Client: The target is a plasmid stabilization protein from Pseudomonadota: MTRIELAPAFVEDFDRILDHLARHEVENPGQRLGEIIAAVEILEQNPLIGRPVANSKRELVIGRRSHGYVALYRYVHEIDTVFVLAIRSRREAGYSERDSAG

The starting nanobody, numbered sequentially, is: EVQLVESGGGLVQPGGSLRLSCAASGSFKNVLLEAWYRQAPGKGRELVAGILSGRLQLYADSVKGRFTISRDNAKNTLYLQMNSLRPEDTAVYYCAFVFDLEAYNEDGGYWGQGTLVTVSS

Backbone model:
Amino acid sequence: MTRIELAPAFVEDFDRILDHLARHEVENPGQRLGEIIAAVEILEQNPLIGRPVANSKRELVIGRRSHGYVALYRYVHEIDTVFVLAIRSRREAGYSERDSAG
Amino acid sequence: EVQLVESGGGLVQPGGSLRLSCAASGSFKNVLLEAWYRQAPGKGRELVAGILSGRLQLYADSVKGRFTISRDNAKNTLYLQMNSLRPEDTAVYYCAFVFDLEAYNEDGGYWGQGTLVTVSS
Repeated sequence: MTRIELAPAFVEDFDRILDHLARHEVENPGQRLGEIIAAVEILEQNPLIGRPVANSKRELVIGRRSHGYVALYRYVHEIDTVFVLAIRSRREAGYSERDSAG
Repeated sequence: EVQLVESGGGLVQPGGSLRLSCAASGSFKNVLLEAWYRQAPGKGRELVAGILSGRLQLYADSVKGRFTISRDNAKNTLYLQMNSLRPEDTAVYYCAFVFDLEAYNEDGGYWGQGTLVTVSS
């Protein structure tokens, strides 16, 4: 089964998203978190599911438009490993160049 | 309902070790994230380590390789083993459990009251 590695930049992004959810600014924060977790788990079964972007990276869209996220990742087939590099809400889509430097 | 109680904090010298415990009461088979956060004086809260869906471990860059998160299912207890402690690790440490709570709980997670870790000569 394909391995998932969560990069430090993803962990920082994830914490920011959790902080946003914890402030009770959104409905059903647990459901939102569940969507992110489910999307990361999909990559174990379907590492090529995201659309290709520059520098051998891929984007996976998570959730509905107004409440969704985009995950940036790279699949390295030689070691059958997905490196999840960043995650942003769709409103801040466009990934920081610093966040993608993984 | 879930109730979280942290313990294991204290004063330790640089290079020392501590193990934090977070005892959870209640059923939590559907926990999405079990996590340790910390908050240093005058700073915001940061995620230190977590377990996603009971299997995917994550660590902040500042603690990777020094801290280990684990869980004892029989005791319903989440642990944080902290080795090679540094003064910048000084903070109040909190555990948090985030559930998929559609039918029974509208909150996204539960927090403990925190345990203080001080790393100082």

Consultant: Every structure and binding outcome here is computed rather than measured.

Client: Would Gln57Thr hurt the binder's grip on the target?

Consultant: No, predicted binding holds about steady. This CDR2 position only grazes target Leu6 with either residue, so the shorter polar side chain seems to change little. The starting design remains the incumbent.

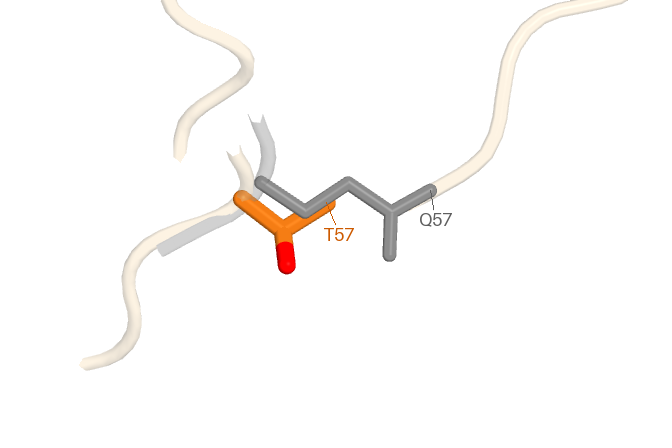
Gln57Thr, with no target residue close enough to draw; close-ups show old side chains in gray, new ones in orange and target residues in blue. These views use one predicted model apiece and draw its polar contacts as dashes; a bond that most other predictions lack is treated as absent in the text.

Client: Rank Val98Ile with Asp107Arg against the incumbent. Which binds more strongly?

Consultant: The variant is predicted to, and becomes the incumbent. In CDR3, Val98 brushed target Leu33, while the longer isoleucine also reaches Leu18. Asp107 had no steady contact, but arginine rests on target Ala22, and binder Tyr104 gains packing on target Pro29. Extra nonpolar contact may explain the gain, though neither mutation can take sole credit.

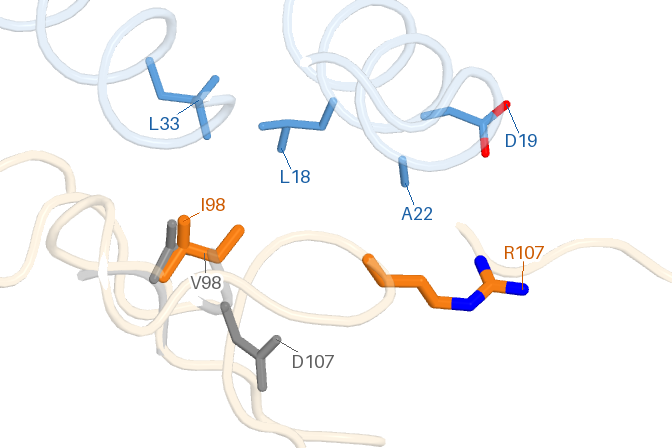
Val98Ile and Asp107Arg near target Leu18, Asp19, Ala22 and Leu33, with the old binder laid onto the new pose.

Client: Does Arg55Glu with Leu101Phe favour or disfavour binding?

Consultant: It strongly disfavours predicted binding, leaving no reliable pose. Arg55 in CDR2 formed salt bridges with target Glu41 and Glu44, which would probably repel a glutamate. Leu101 in CDR3 only skimmed target Gly30, and the ring's separate effect is unknown. The incumbent stays.

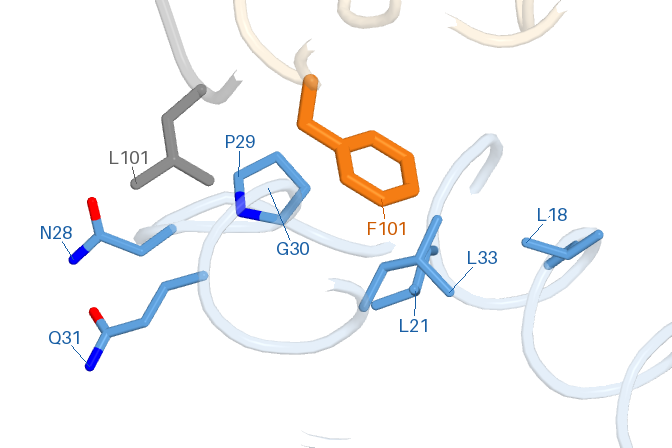
Leu101Phe near target Leu18, Leu21, Pro29, Gly30 and Leu33.

Client: I'm deciding whether to order Gly108Tyr with Gly109Gln. Better or worse?

Consultant: Better, by prediction, so both carry forward. Neither CDR3 glycine had a steady contact. Now the tyrosine lies on target Pro29 and Gly30, and the glutamine grazes Ala22. Binder Ile98 packs on target Leu33, although binder Tyr37 loses a hydrogen bond to target Asp15. The pair plausibly covers more surface and stiffens the loop.

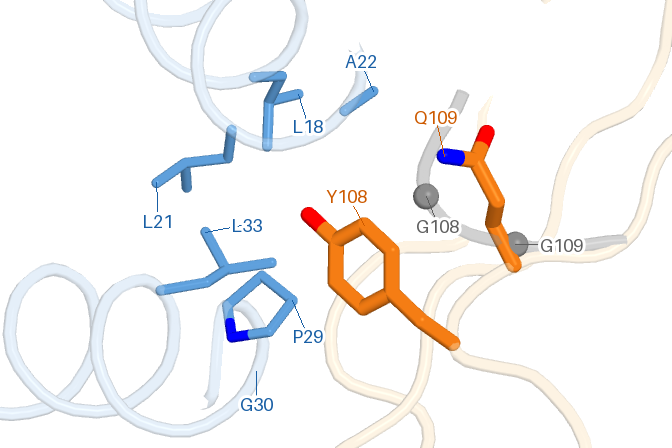
Gly108Tyr and Gly109Gln near target Leu18, Ala22, Pro29 and Gly30, with the old binder laid onto the new pose.

Client: If we swap in Leu52Ile and Tyr108Leu, does the binder hold on differently?

Consultant: Yes, its predicted hold is far weaker, with no dependable pose, so we drop both. Leu52 in CDR2 sat against target Phe14 and Ile37, and Tyr108 against Pro29 and Gly30. Both replacements are hydrophobic, so altered shape may be the problem.

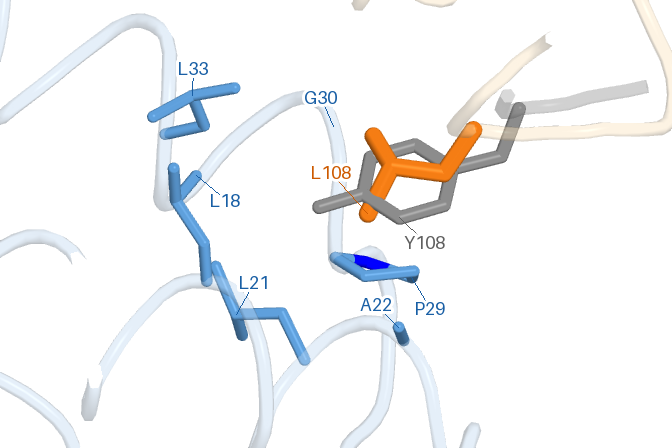
Tyr108Leu near target Leu18, Leu21, Pro29 and Gly30.

Client: Does Ser53Gly with Tyr108Glu impair binding?

Consultant: Yes, predicted binding falls, and the incumbent stands. Ser53 in CDR2 lightly touched target Ile37 and Glu41; glycine keeps only Ile37. Glu108 merely brushes target Pro29, where the ring covered Pro29 and Gly30. That loss may outweigh new packing between the binder's Leu33 and the target's Phe14.

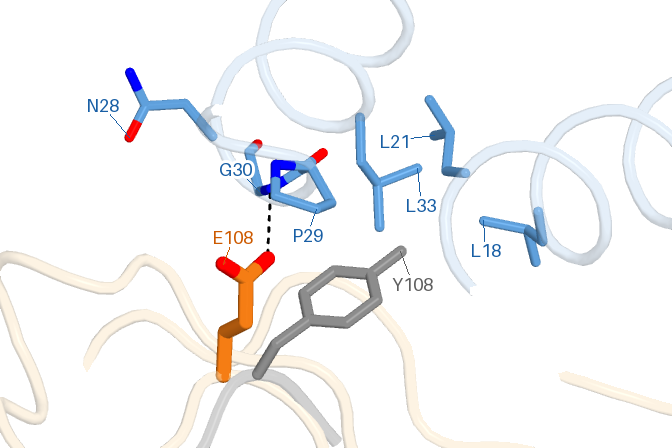
Tyr108Glu near target Leu18, Leu21, Pro29 and Gly30.

Client: Would Ser53Trp with Gln57Tyr hurt the grip?

Consultant: Yes, predicted binding is much weaker, and no convincing pose emerges. Ser53 just reached target Ile37 and Glu41, and Gln57 grazed Leu6. Light contact need not mean spare room, and either ring could crowd CDR2. Neither is kept.

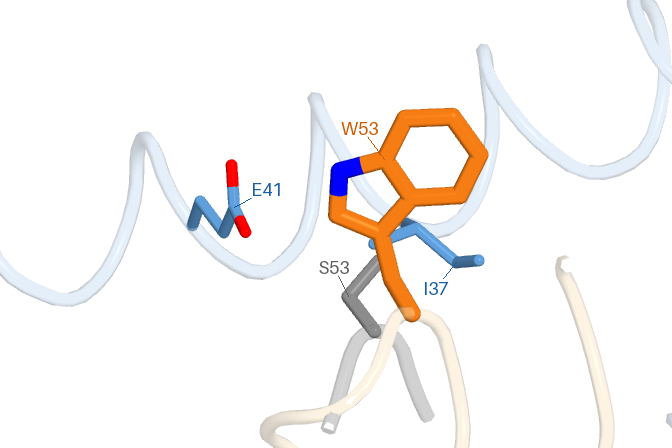
Ser53Trp beside target Ile37 and Glu41.

Client: How does Ser53Phe with Ile98Ala rank against the incumbent?

Consultant: The incumbent is predicted to bind far more strongly and stays; the variant's placement is uncertain. Phenylalanine adds bulk beside target Ile37, while alanine removes most of the side chain that packed on target Leu18 and Leu33. Crowding or a cavity could be responsible.

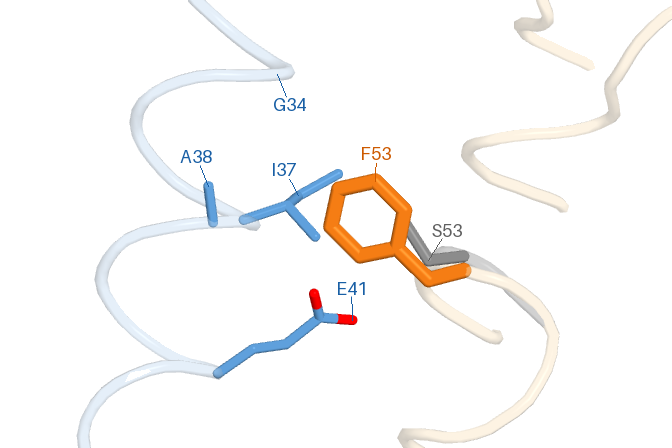
Ser53Phe near target Gly34, Ile37, Ala38 and Glu41, with the variant laid onto the earlier pose.

Client: Comment on whether Leu33Gln with Arg55Ala favours binding.

Consultant: It heavily disfavours it in the prediction, with no trustworthy pose, so both are dropped. The binder's Leu33, in CDR1, brushed target Phe14 and Leu18, nonpolar company for a glutamine. Alanine cannot replace Arg55's packing on target Glu41 or its salt bridges to Glu41 and Glu44.

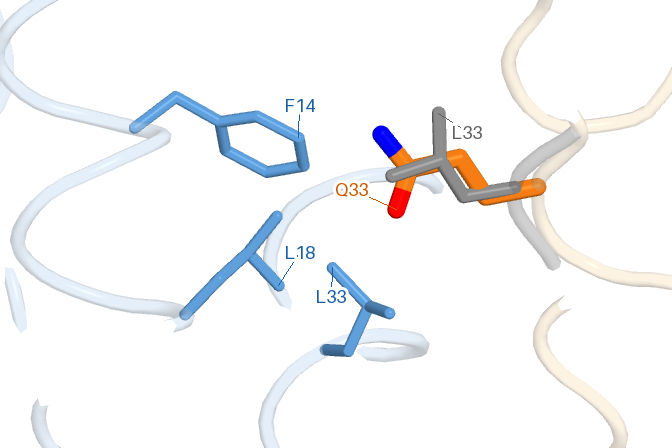
Binder Leu33Gln near target Phe14, Leu18 and Leu33, with the variant laid onto the earlier pose.

Client: Before I order it, does Arg55Asp with Leu58Ser bind better or worse?

Consultant: Far worse, as modelled, without a settled pose. Aspartate puts a negative charge where Arg55 paired with target Glu41 and Glu44. Serine removes the CDR2 leucine that packed on target Leu6, Val11 and Phe14. This round cannot apportion the blame, and the incumbent stays.

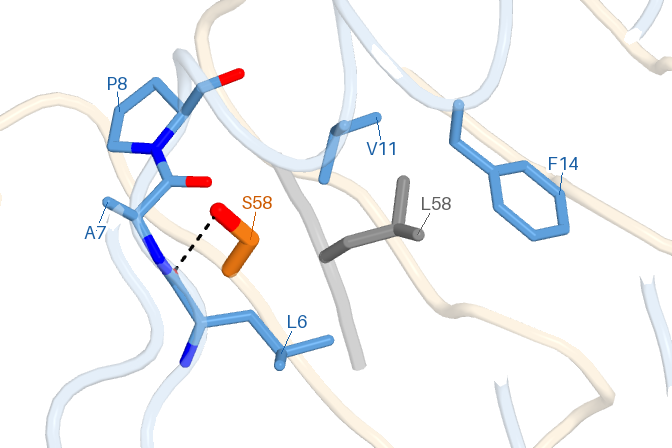
Leu58Ser near target Leu6, Pro8, Val11 and Phe14.

Client: If we swap in Tyr108Thr alone, does the hold change?

Consultant: Yes, it is predicted to loosen greatly, so tyrosine stays. Threonine only skims target Pro29 and Gly30, where the ring packed. As a single mutation, this suggests that the broad ring matters in this pose.

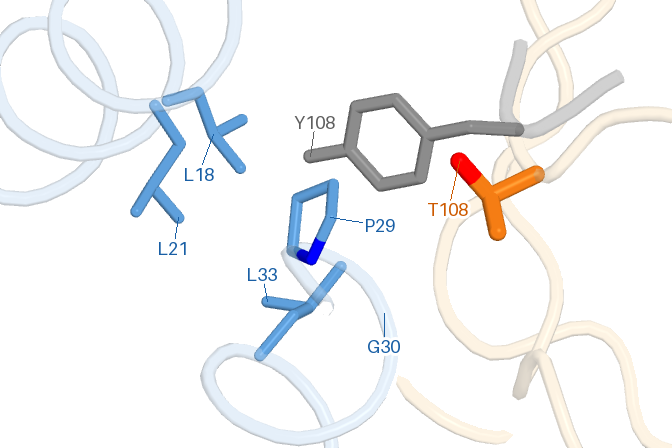
Tyr108Thr near target Leu18, Leu21, Pro29 and Gly30.

Client: Does Leu32Phe with Leu52Phe impair binding?

Consultant: Yes, severely in the prediction, and no clear pose survives. Leu32 in CDR1 packed on target Gly30, Leu33 and Ile37, and Leu52 on Phe14 and Ile37. Two rigid rings may not fit around that same helical isoleucine. We keep the leucines.

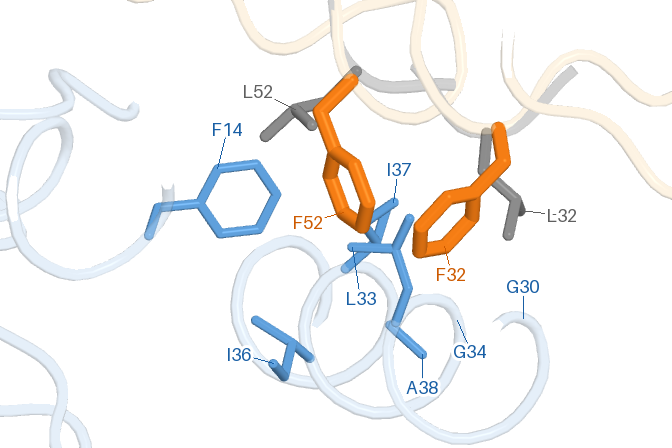
Leu32Phe and Leu52Phe near target Phe14, Gly30, Leu33 and Ile37, with the variant laid onto the earlier pose.

Client: Would Ser53Val with Tyr59Ser hurt the grip?

Consultant: Yes, predicted binding drops sharply, with no credible pose, so the incumbent stands. Ser53 grazed target Ile37 and Glu41, and Tyr59 in CDR2 grazed Pro8 and Val11. Such light contacts don't explain so large a loss.

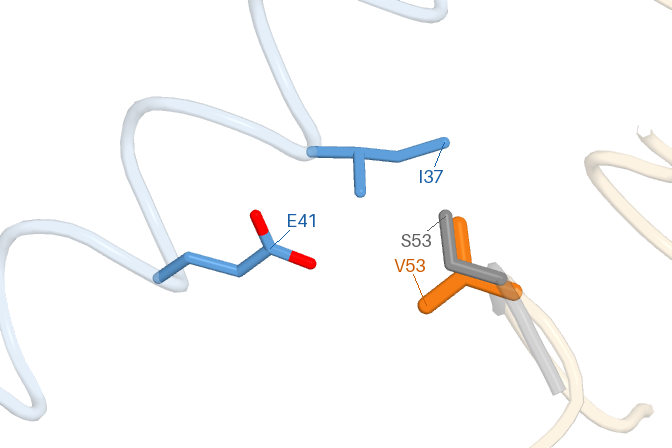
Ser53Val beside target Ile37 and Glu41.

Client: Rank Leu58Ser alone against the incumbent.

Consultant: The variant appears stronger in the prediction and takes over. Leucine packed on target Leu6, Val11 and Phe14. Serine keeps the Leu6 contact and hydrogen-bonds to that strand residue's backbone, which may be what helps.

The pose also shifts. Binder Tyr37 regains its hydrogen bond to target Asp15, and binder Leu33 packs on target Val11. Framework Leu47 trades target Asp15 for Pro8, while binder Leu32 leaves target Gly30. The earlier loss with Arg55Asp now points toward the aspartate.

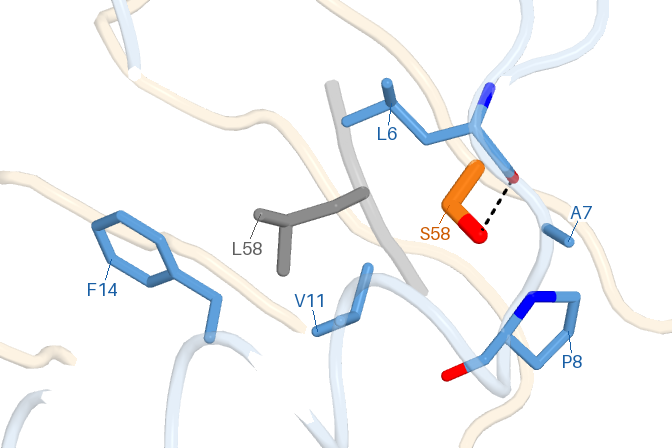
Leu58Ser near target Leu6, Pro8, Val11 and Phe14.

Client: Does Phe28Ile with Gly54Ser favour or disfavour binding?

Consultant: It greatly disfavours predicted binding, so neither is kept. These positions, in CDR1 and CDR2 respectively, have no steady target contact before or after, and binder Tyr108 even gains packing on target Asp19. The contacts don't explain the drop; altered loop shape is one possibility.

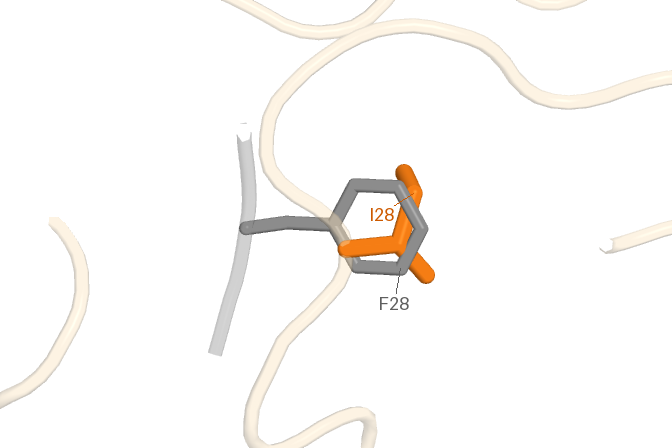
Phe28Ile, with no target residue close enough to draw.

Client: I'm considering ordering Leu56Pro with Tyr104Met. Better or worse?

Consultant: Much worse, by prediction, and the pose becomes unreliable. Leu56 in CDR2 nestled among target Ile4, Leu6, Val40 and Glu41, between strand and helix. Proline has less reach and constrains the backbone. Tyr104 in CDR3 only brushed target Glu25, making the proline the likelier cause. The incumbent stays.

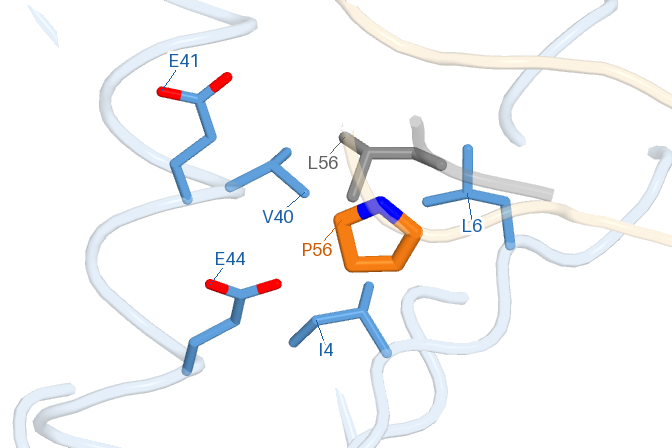
Leu56Pro near target Ile4, Leu6, Val40 and Glu41.

Client: If we swap in Leu56Pro with Tyr108Asn, does it hold differently?

Consultant: Yes, the predicted hold is far poorer, with no firm pose, and both are dropped. Leu56's packing is again at stake. In the shifted incumbent, Tyr108 lies on target Leu18 and Ala22 and hydrogen-bonds to Asp19. Asparagine may not reach them, but its effect isn't isolated.

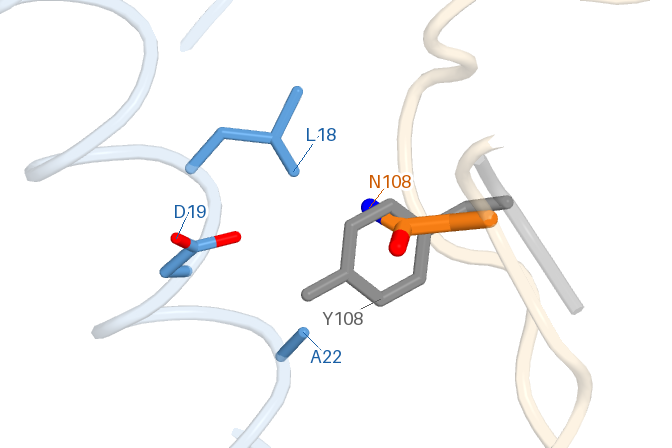
Tyr108Asn near target Leu18, Asp19 and Ala22, with the variant laid onto the earlier pose.

Client: Does Leu33His with Tyr108Asp impair binding?

Consultant: No, predicted binding is about the same, and the incumbent remains. Histidine only grazes target Val11, where leucine packed, and Asp108 loses all the tyrosine's steady contacts. Binder Tyr37 and Ser58 lose their hydrogen bonds, and binder Leu32 leaves target Leu33. However, binder Arg107 now forms a salt bridge with target Asp15 and packs on Leu18 and Asp19, which may compensate.

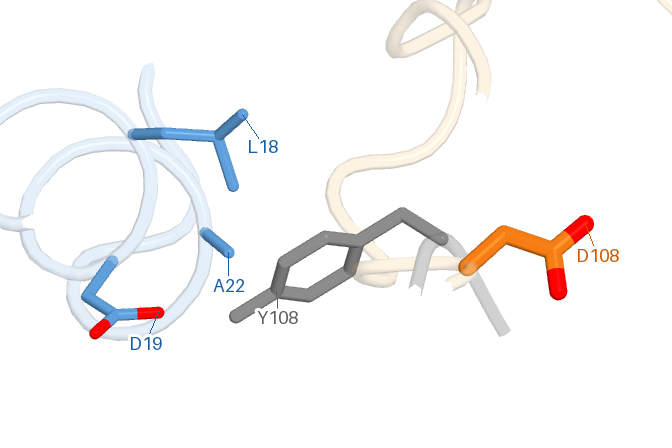
Tyr108Asp near target Leu18, Asp19 and Ala22.

Client: Would Leu56Val hurt the grip?

Consultant: Yes, predicted binding weakens greatly, with no reliable pose, so leucine stays. Valine is hydrophobic too, but shorter and branched nearer the backbone. Like proline, it probably cannot fill the space among target Ile4, Leu6, Val40 and Glu41.

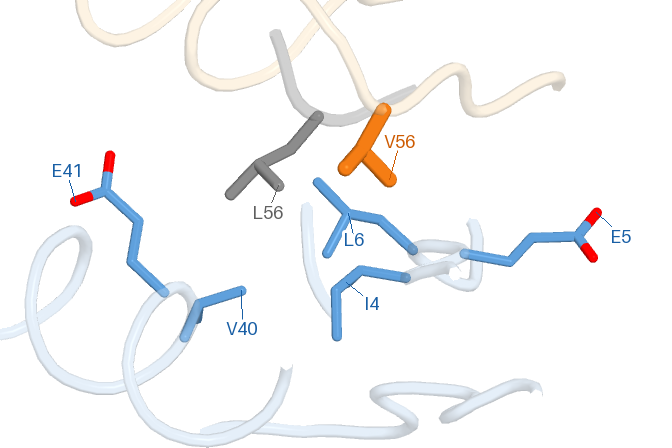
Leu56Val near target Ile4, Leu6, Val40 and Glu41.

Client: Which design is best overall?

Consultant: The one carrying Leu58Ser, Val98Ile, Asp107Arg, Gly108Tyr and Gly109Gln. It has a confidently modelled interface and is predicted to bind far better than the start: EVQLVESGGGLVQPGGSLRLSCAASGSFKNVLLEAWYRQAPGKGRELVAGILSGRLQSYADSVKGRFTISRDNAKNTLYLQMNSLRPEDTAVYYCAFIFDLEAYNERYQYWGQGTLVTVSS

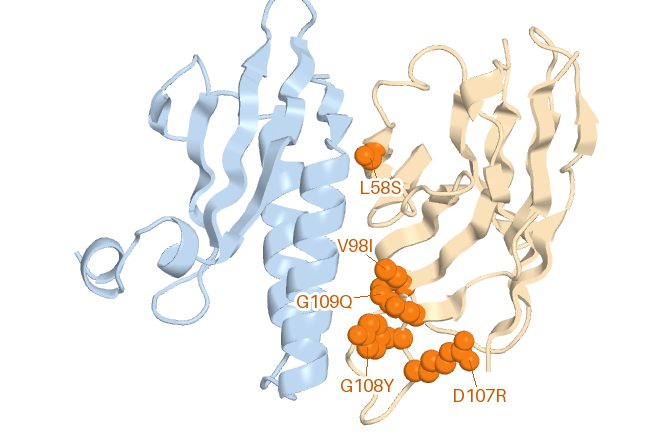
The final complex, with the target pale blue, the binder pale orange and side chains that differ from the start as orange spheres.

Client: What does this target want from a binder?

Consultant: The predictions favour a closely fitted CDR2. Single mutations support leucine at 56, between the target's strand and helix, and serine at 58, bonding to target Leu6's backbone beside a backbone hydrogen bond from binder Gln57. Binder Leu52 covers target Leu6, Phe14 and Ile37, and Arg55 supplies positive charge for target Glu41 and Glu44.

They also favour nonpolar cover around target Leu18 from binder Ile98, Leu101 and Tyr108, though that tyrosine can be lost in a variant where Arg107 gains contacts. Binder Leu32, Leu33 and Leu47 add packing, while framework Tyr37 and Lys64 pair with target Asp15 and Glu5.

Avoid shortening binder Leu56. On the weaker evidence of paired mutations, also avoid removing Arg55's positive charge, enlarging Ser53, reshaping Leu32 or Leu52, and assuming that loop residues without target contacts are free to change.